# Minibinder variants against a C-deglycosylation enzyme beta subunit

The target was the beta subunit of a C-deglycosylation enzyme from Bacillota.

Target sequence: MFDAYLIKDGSFQNYEENGETAGFKVDVHIGEYRGCFLSLVRGYYVEVDGVEYPLETQKFEINNKAPRTFEEIAKAAWEHWDYDDYATLYVACPGGLAKGKHRLGLMQGLMTQYGWQAHDQEWIDNTPLPREMAGKQQEVYYFDVEI

Starting binder sequence: MKSERSREFRRLYDKILEAAENNDEESLVYYLEEIYDAFHGDPDVSVYDVFLVLSKNFGKSKLVREFLARQ

This is the structural model for those sequences.
Amino acid sequence: MFDAYLIKDGSFQNYEENGETAGFKVDVHIGEYRGCFLSLVRGYYVEVDGVEYPLETQKFEINNKAPRTFEEIAKAAWEHWDYDDYATLYVACPGGLAKGKHRLGLMQGLMTQYGWQAHDQEWIDNTPLPREMAGKQQEVYYFDVEI
Amino acid sequence: MKSERSREFRRLYDKILEAAENNDEESLVYYLEEIYDAFHGDPDVSVYDVFLVLSKNFGKSKLVREFLARQ
């Protein structure tokens, strides 16, 4: 139910850059009860058919701006991901994915907490990357998708 | 995106950045209080996330840490 809103149904597809298939993309929703500032969006754990796609392969498109790396997103301190908005996650994968069914695994890496005290700088400085948390501190959600 | 909300957050964020860069303690405290007041109770913006953004981007500022610790 909660996981059913994490991706927009039917949005999983290959994408092209300069006339060539450059990877795959999917529309994503924030997995919290409110929106989130973009600098608190660390990136995703991404797995397709058991193959991990690291953070460096990922870009994030939101707020009518071109897709940005998560390094660029981290600098967008004042920008907000509004609760009602989908964003698009782009994953570099030269040639894209084969036509047919795939198993997509996602874990959304957000730095949000209810009741968190703002002076917990050790936690902020030591927040693990999404790949370090996936399947350990945070659950990976799996989706049956088709290209 | 709500453009008025985003504009107000950006304005206050830029004022905090300017005050921190200039070591202007009075302005820094003033705008930290103002950004808290502007977003306290907002239905789509968590004040705790505002604090996280400030901590992440200004966490090396002793004044910012002291202000946030009092909240």

All structures and outcomes here were computed by a prediction model, not measured, and real binding may differ.

## The first helix and the target's Trp78–Asp82 loop

The first variant, Arg10→Lys/Glu18→Arg, changed two residues in the binder's first helix, neither in steady contact with the target. The predicted effect was positive, and this variant became the reference. Lys10 packed on target Trp78, while Arg18 made no steady contact. Binder Ser3 gained a hydrogen bond to target Asp82, and binder Arg5 and Ser6 engaged target His80. A better seated helix may explain the gain, though neither edit was tested alone.

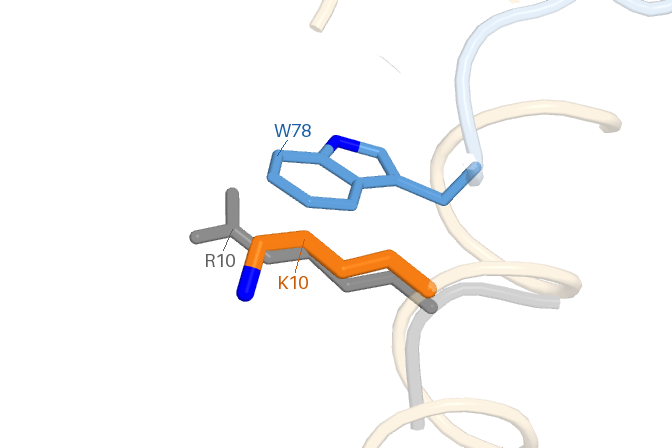
Arg10→Lys beside target Trp78, with the old side chain in gray, the new one in orange and the target in blue. The close-ups each come from a single predicted structure, whose polar contacts are dashed; a bond that most other predictions lack is treated as absent in the text.

Arg5→Lys/Phe9→Tyr replaced an arginine that packed on target His80 and formed a salt bridge with Asp82, and a phenylalanine lying against target Phe37 and Trp78. The modelled interaction got weaker. Lys5 had no steady contact, and Tyr9 kept only Trp78. Lysine may not reproduce arginine's flat stacking surface, and the added hydroxyl may suit the aromatic patch poorly.

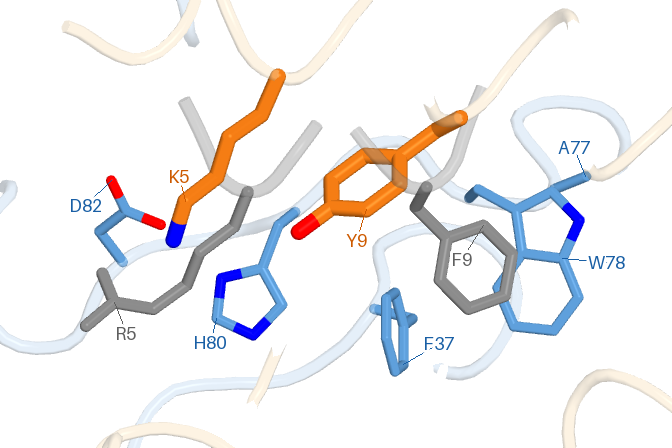
Phe9→Tyr and Arg5→Lys with target Phe37, Trp78, His80 and Asp82.

## The third helix and the loop before it

Val53→Leu lengthened a third-helix side chain that rested on target Phe37 and Leu40. This variant ranked lower than the reference. Leu53 kept Phe37 but traded Leu40 for Ala77, and binder Ser3, Arg5 and Ser6 lost contacts with target His80 and Asp82. The site probably fitted the compact valine better.

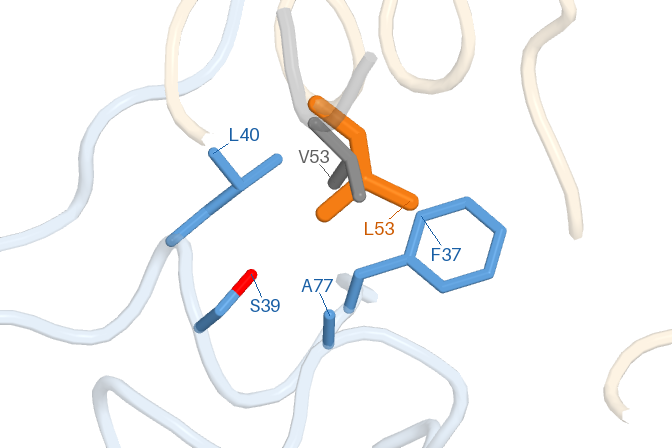
Val53→Leu among target Phe37, Leu40 and Ala77.

In Lys2→Arg/Val45→Gly, the original lysine formed a salt bridge with target Asp85, while the valine packed on target Phe37 and His80 and made a backbone hydrogen bond to Arg34. The result was a predicted loss. The pose shifted, Arg2 found no steady partner, and Gly45 only grazed Arg34. Glycine removes packing surface and adds flexibility, which may have loosened the loop, although the missing salt bridge could also have mattered.

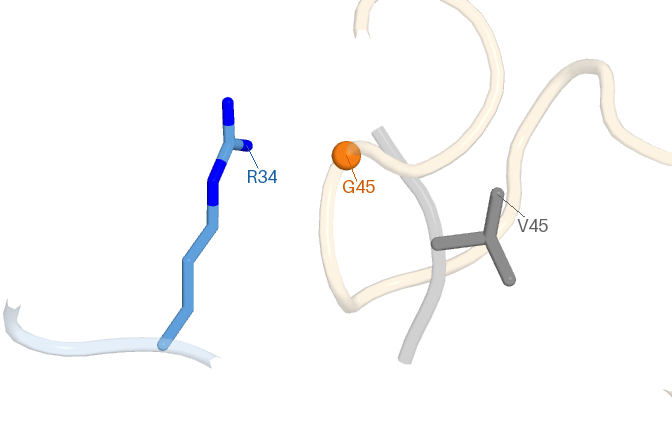
Val45→Gly near target Arg34, with the old binder laid onto the new pose.

Pro43→Glu/Lys56→Asn altered a loop proline at the fringe of target Arg34 and a lysine that packed on target Met111 and Ile124 and hydrogen-bonded to the Ala74 backbone. The pair was predicted to be deleterious. Glu43 made no steady contact. Asn56 bonded to the backbone of target Ser39 but lost the nonpolar packing, suggesting that the lysine's hydrocarbon stem had been useful.

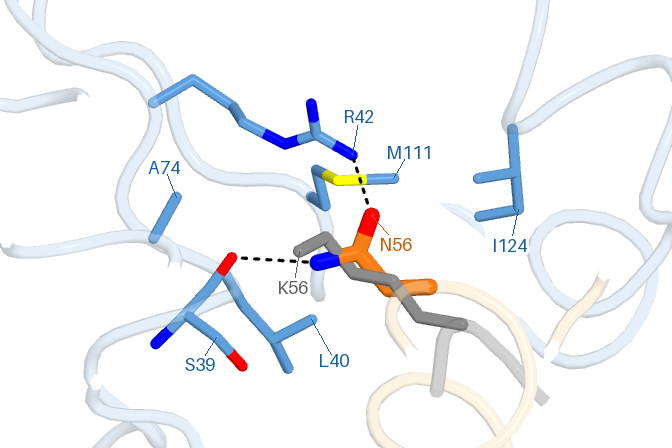
Lys56→Asn with target Ser39, Ala74, Met111 and Ile124.

## Around target Trp116 and Ile124

Phe51→Leu/Ser55→Ile changed a ring that packed on target Trp116 and a serine that only brushed target Gln121 and Ile124. The predicted effect was negative. Leu51 still met Trp116, and Ile55 reached target Ala118 and Ile124, while binder Ser3 lost its bond to target Asp82. The new packing may not have made up for giving up an aromatic pairing, or isoleucine may have been too bulky.

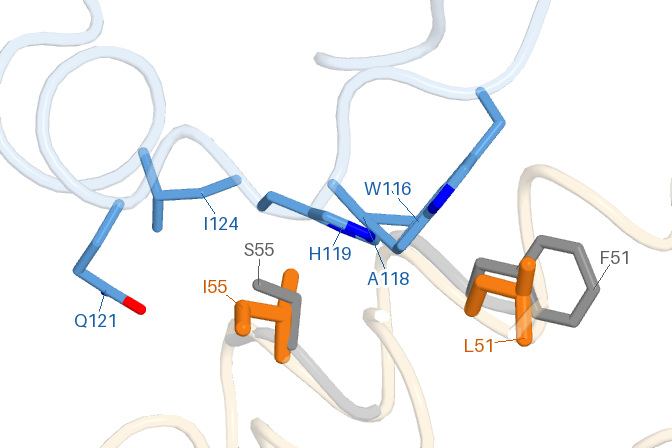
Ser55→Ile and Phe51→Leu with target Trp116, Ala118, Gln121 and Ile124.

Lys10→Met/Ser55→Tyr edited the same lightly engaged serine, along with the lysine on target Trp78. The variant ranked below the reference. Met10 retained Trp78, and Tyr55 spread over target Trp116, Gln121, Ile124 and Asp125, hydrogen-bonding to the last. However, binder Ser3, Arg5 and Ser6 lost contacts with target His80 and Asp82. A large residue at position 55 may gain local contact at the expense of the fit elsewhere.

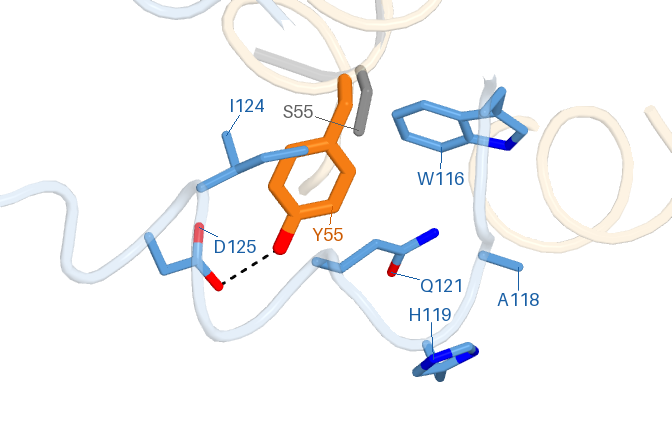
Ser55→Tyr with target Trp116, Gln121, Ile124 and Asp125.

## Around target Arg34, Phe37 and Ala77

Tyr13→Arg/Asp49→Glu replaced a tyrosine lying on target Ala77 and an aspartate set against target Phe37 and Leu40. A large predicted loss followed. The binder could no longer be placed with confidence, so there were no reliable new contacts to interpret. Flexible charged side chains may fit these nonpolar surfaces badly, but either edit could have been responsible.

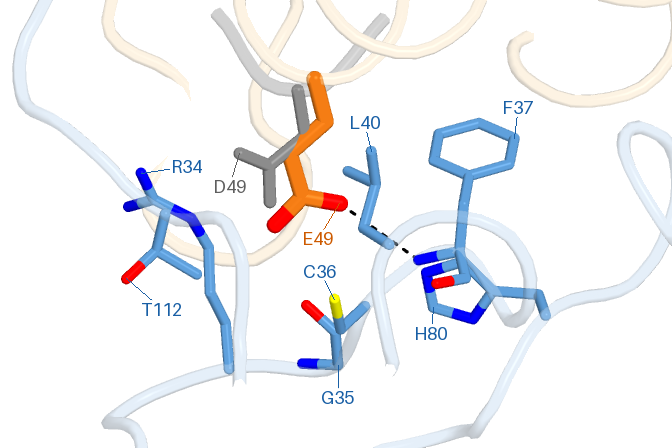
Asp49→Glu with target Arg34, Phe37, Leu40 and Thr112.

Asp44→Ile/Asn57→Asp involved two quite different sites. Binder Asp44 hydrogen-bonded with target Gly35, His80 and Tyr83, despite lying near the like charge of Asp82, whereas Asn57 hardly reached target Ala77. The modelled interaction weakened. Ile44 kept only a glancing contact with target Arg34, and Asp57 remained peripheral. Loss of the loop's hydrogen bonds was the likeliest cause, since an isoleucine side chain cannot form them.

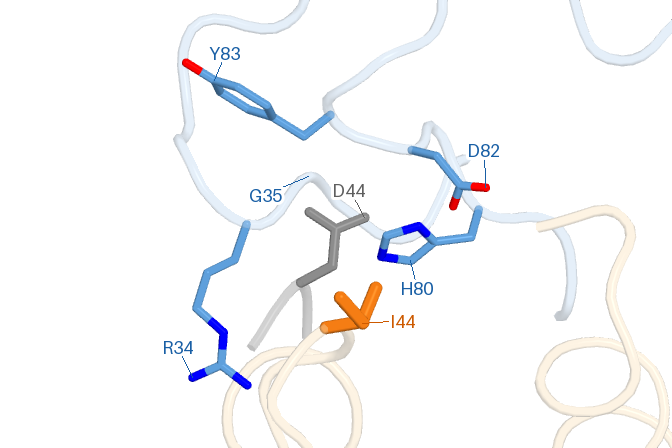
Asp44→Ile with target Arg34, Gly35, His80, Asp82 and Tyr83.

Ser46→Tyr enlarged a loop residue that packed on target Arg34. It was predicted to be deleterious. Tyr46 kept Arg34, added target Tyr114 and Gly115, and hydrogen-bonded to the Gly115 backbone. Binder Leu68 also reached target Trp116, while Ser3 lost its bond to target Asp82. These mostly added contacts did not explain the outcome.

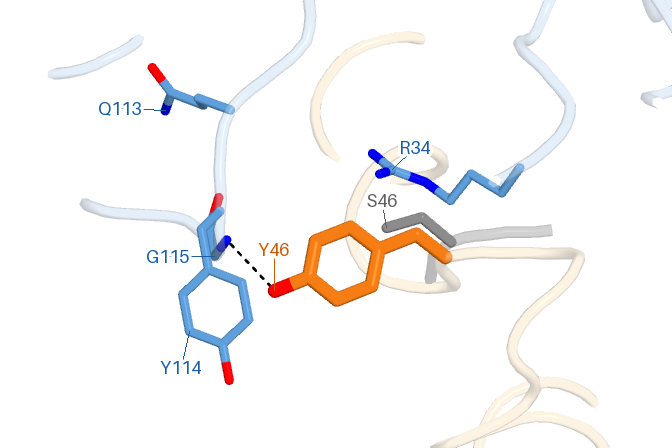
Ser46→Tyr with target Arg34, Tyr114 and Gly115.

Asn57→Asp was then tested alone, at the residue just within reach of target Ala77. The edit was predicted to be neutral and was not carried forward. Asp57 stayed marginal, and binder Lys56 exchanged its hydrogen bond to the target Ala74 backbone for one to Ser39. This pointed to Asp44→Ile as the costly part of the earlier pair.

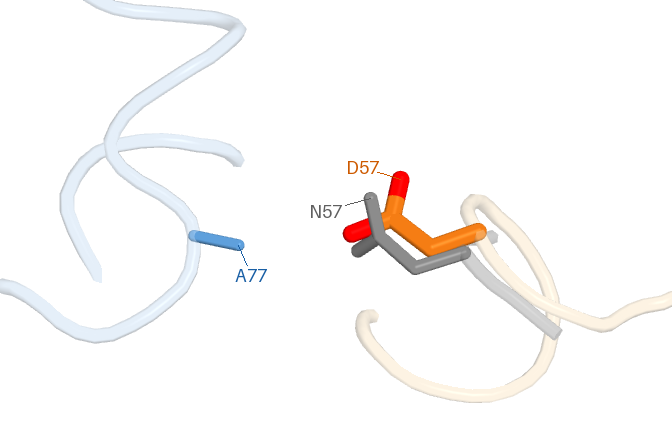
Asn57→Asp beside target Ala77.

## The edge of the interface at target His80

Ser6→Gln replaced a first-helix serine that packed on target Glu79 and hydrogen-bonded to the His80 backbone. The variant ranked lower. Gln6 packed on target Trp78 instead, and binder Ser3 and Arg5 lost their contacts with target Asp82 and His80. In this pose, a short polar side chain probably let the helix sit close to the target loop.

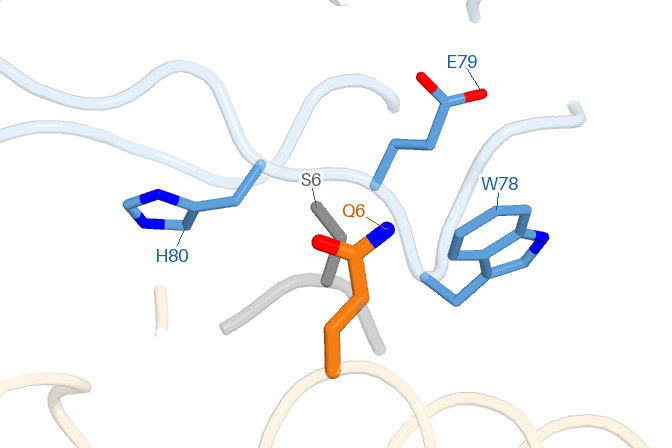
Ser6→Gln with target Trp78, Glu79 and His80.

## The patch at target Leu40, Met111 and Ile124

Ser55→Ala/Lys56→Ile changed the serine skirting target Gln121 and Ile124 and the lysine that lay on target Met111 and Ile124 and bonded to the Ala74 backbone. The pair gave a predicted gain and became the reference. Ala55 packed on Ile124, and Ile56 kept both Met111 and Ile124. The pose shifted: binder Tyr13 packed on target Phe37 and bonded to the Ala77 backbone, and binder Asp14 met target Trp78, while contacts made by Ser3 and Arg5 were lost. Two nonpolar residues, one of them small, plausibly matched this hydrophobic patch better, though their contributions were not separated.

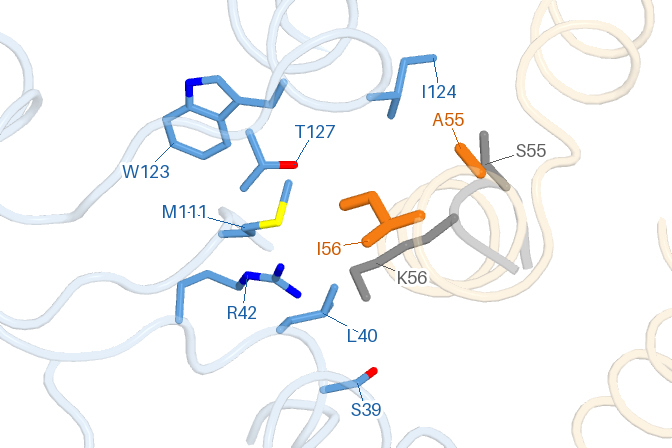
Lys56→Ile and Ser55→Ala with target Leu40, Met111 and Ile124.

Leu52→Met edited a residue nestled among target Leu40, Trp116 and Ile124. The predicted effect was strongly negative. Met52 kept Leu40 and Trp116 and reached target Met111 and Gln113, but lost Ile124. The pose moved, undoing the contacts recently gained by binder Tyr13 and Asp14. Leucine's branched shape, beyond its hydrophobicity, probably helped hold the binder in position.

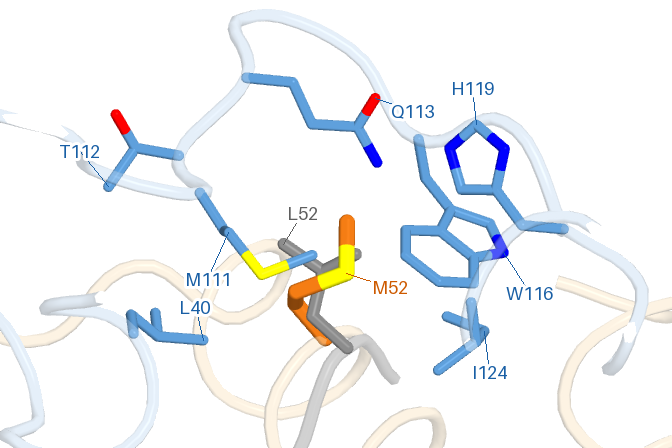
Leu52→Met with target Leu40, Met111, Gln113, Trp116 and Ile124.

## The binder loop facing target Arg34

Asp44→Glu lengthened an aspartate that, in the current reference, had lost its earlier hydrogen bonds and only skimmed target Arg34. The modelled interaction got much stronger, and this variant became the reference. Glu44 itself still hardly met Arg34. Elsewhere, binder Met1 engaged target His80 and Asp82, and Lys10 packed on target Phe37, which binder Asp49 and Val50 left. The local contacts did not account for so large a gain, so the effect may have been indirect.

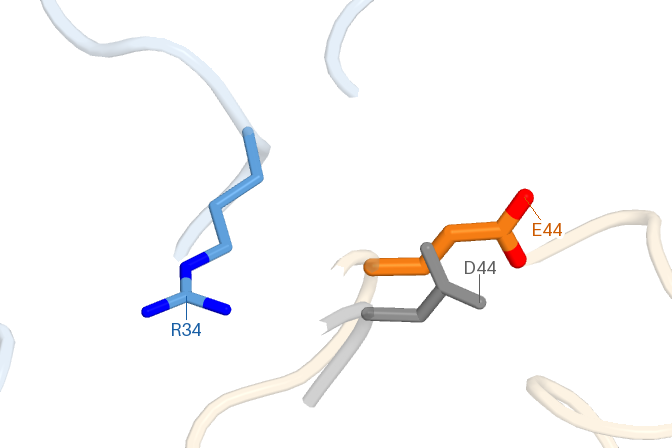
Asp44→Glu near target Arg34.

Pro43→Gly/Val45→Asp changed the residues on either side: a proline in slight contact with target Arg34 and a valine whose backbone hydrogen-bonded to it. This variant ranked far lower. Gly43 had no steady contact, and Asp45 merely brushed target Arg34 and Tyr114. The pose shifted, pulling binder Lys10 and Tyr13 off target Phe37. Proline and valine both restrict backbone motion, so replacing them may have disturbed the loop's shape.

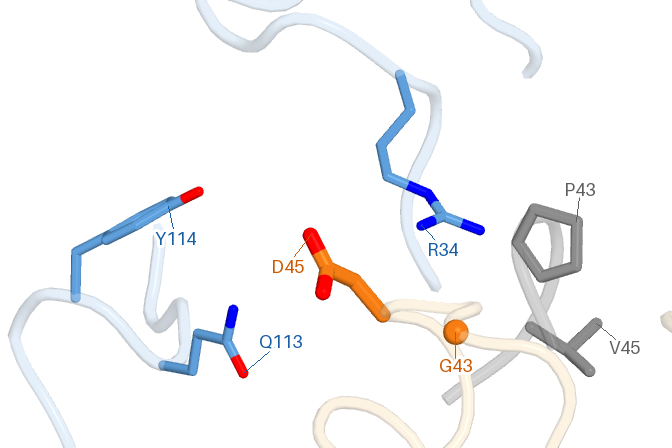
Val45→Asp and Pro43→Gly with target Arg34 and Tyr114, the old binder laid onto the new pose.

## The best design and what the target favors

The best design carried Arg10→Lys/Glu18→Arg/Asp44→Glu/Ser55→Ala/Lys56→Ile. It ranked far higher than the starting binder, with a confidently predicted interface.

Best binder sequence: MKSERSREFKRLYDKILRAAENNDEESLVYYLEEIYDAFHGDPEVSVYDVFLVLAINFGKSKLVREFLARQ

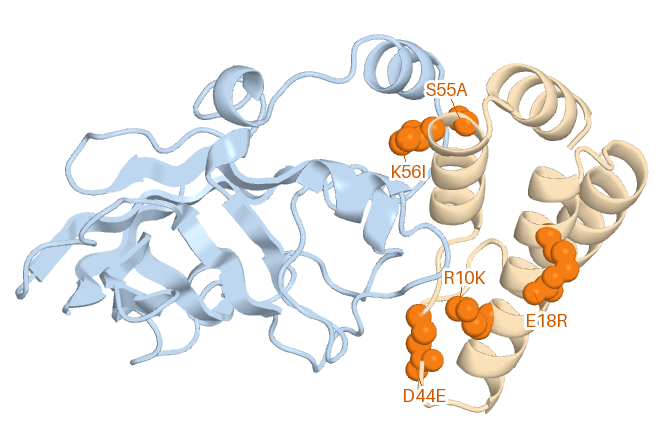
The whole final complex, with the target in pale blue, the binder in pale orange and the side chains that differ from the start as orange spheres.

The predictions favored a closely fitted, largely nonpolar third helix. Leu52 lay at its centre, against target Leu40, Thr112, Gln113, Trp116 and Ile124, supported by a compact Val53 on Leu40, a small Ala55, and a hydrophobic Ile56 on Met111 and Ile124. Binder Tyr48, Phe51, Val64 and Leu68 surrounded target Trp116. Polar residues added hydrogen bonds, from binder Asp49 to target Thr112, Asn57 to Ser39 and Ala74, and Arg65 to Gln121.

On the first helix, the best design placed aromatic Phe9 and Tyr13, together with Lys10, against target Phe37, while binder Asp14, Leu17, Arg18 and Glu21 covered target Trp78. In the loop, the predictions favored an acidic residue at position 44, with glutamate preferred in the later pose, and keeping Pro43, Val45 and a small Ser46 near target Arg34.

The predictions disfavored methionine at position 52, leucine at 53, tyrosine at 46, isoleucine at 44 and, in the earlier pose, glutamine at 6. Bulk at 55, a short polar residue at 56, glycine in the loop and the Tyr13→Arg/Asp49→Glu combination also fared poorly, though only as parts of paired edits. Extra contacts from a larger side chain were no guarantee of a predicted gain.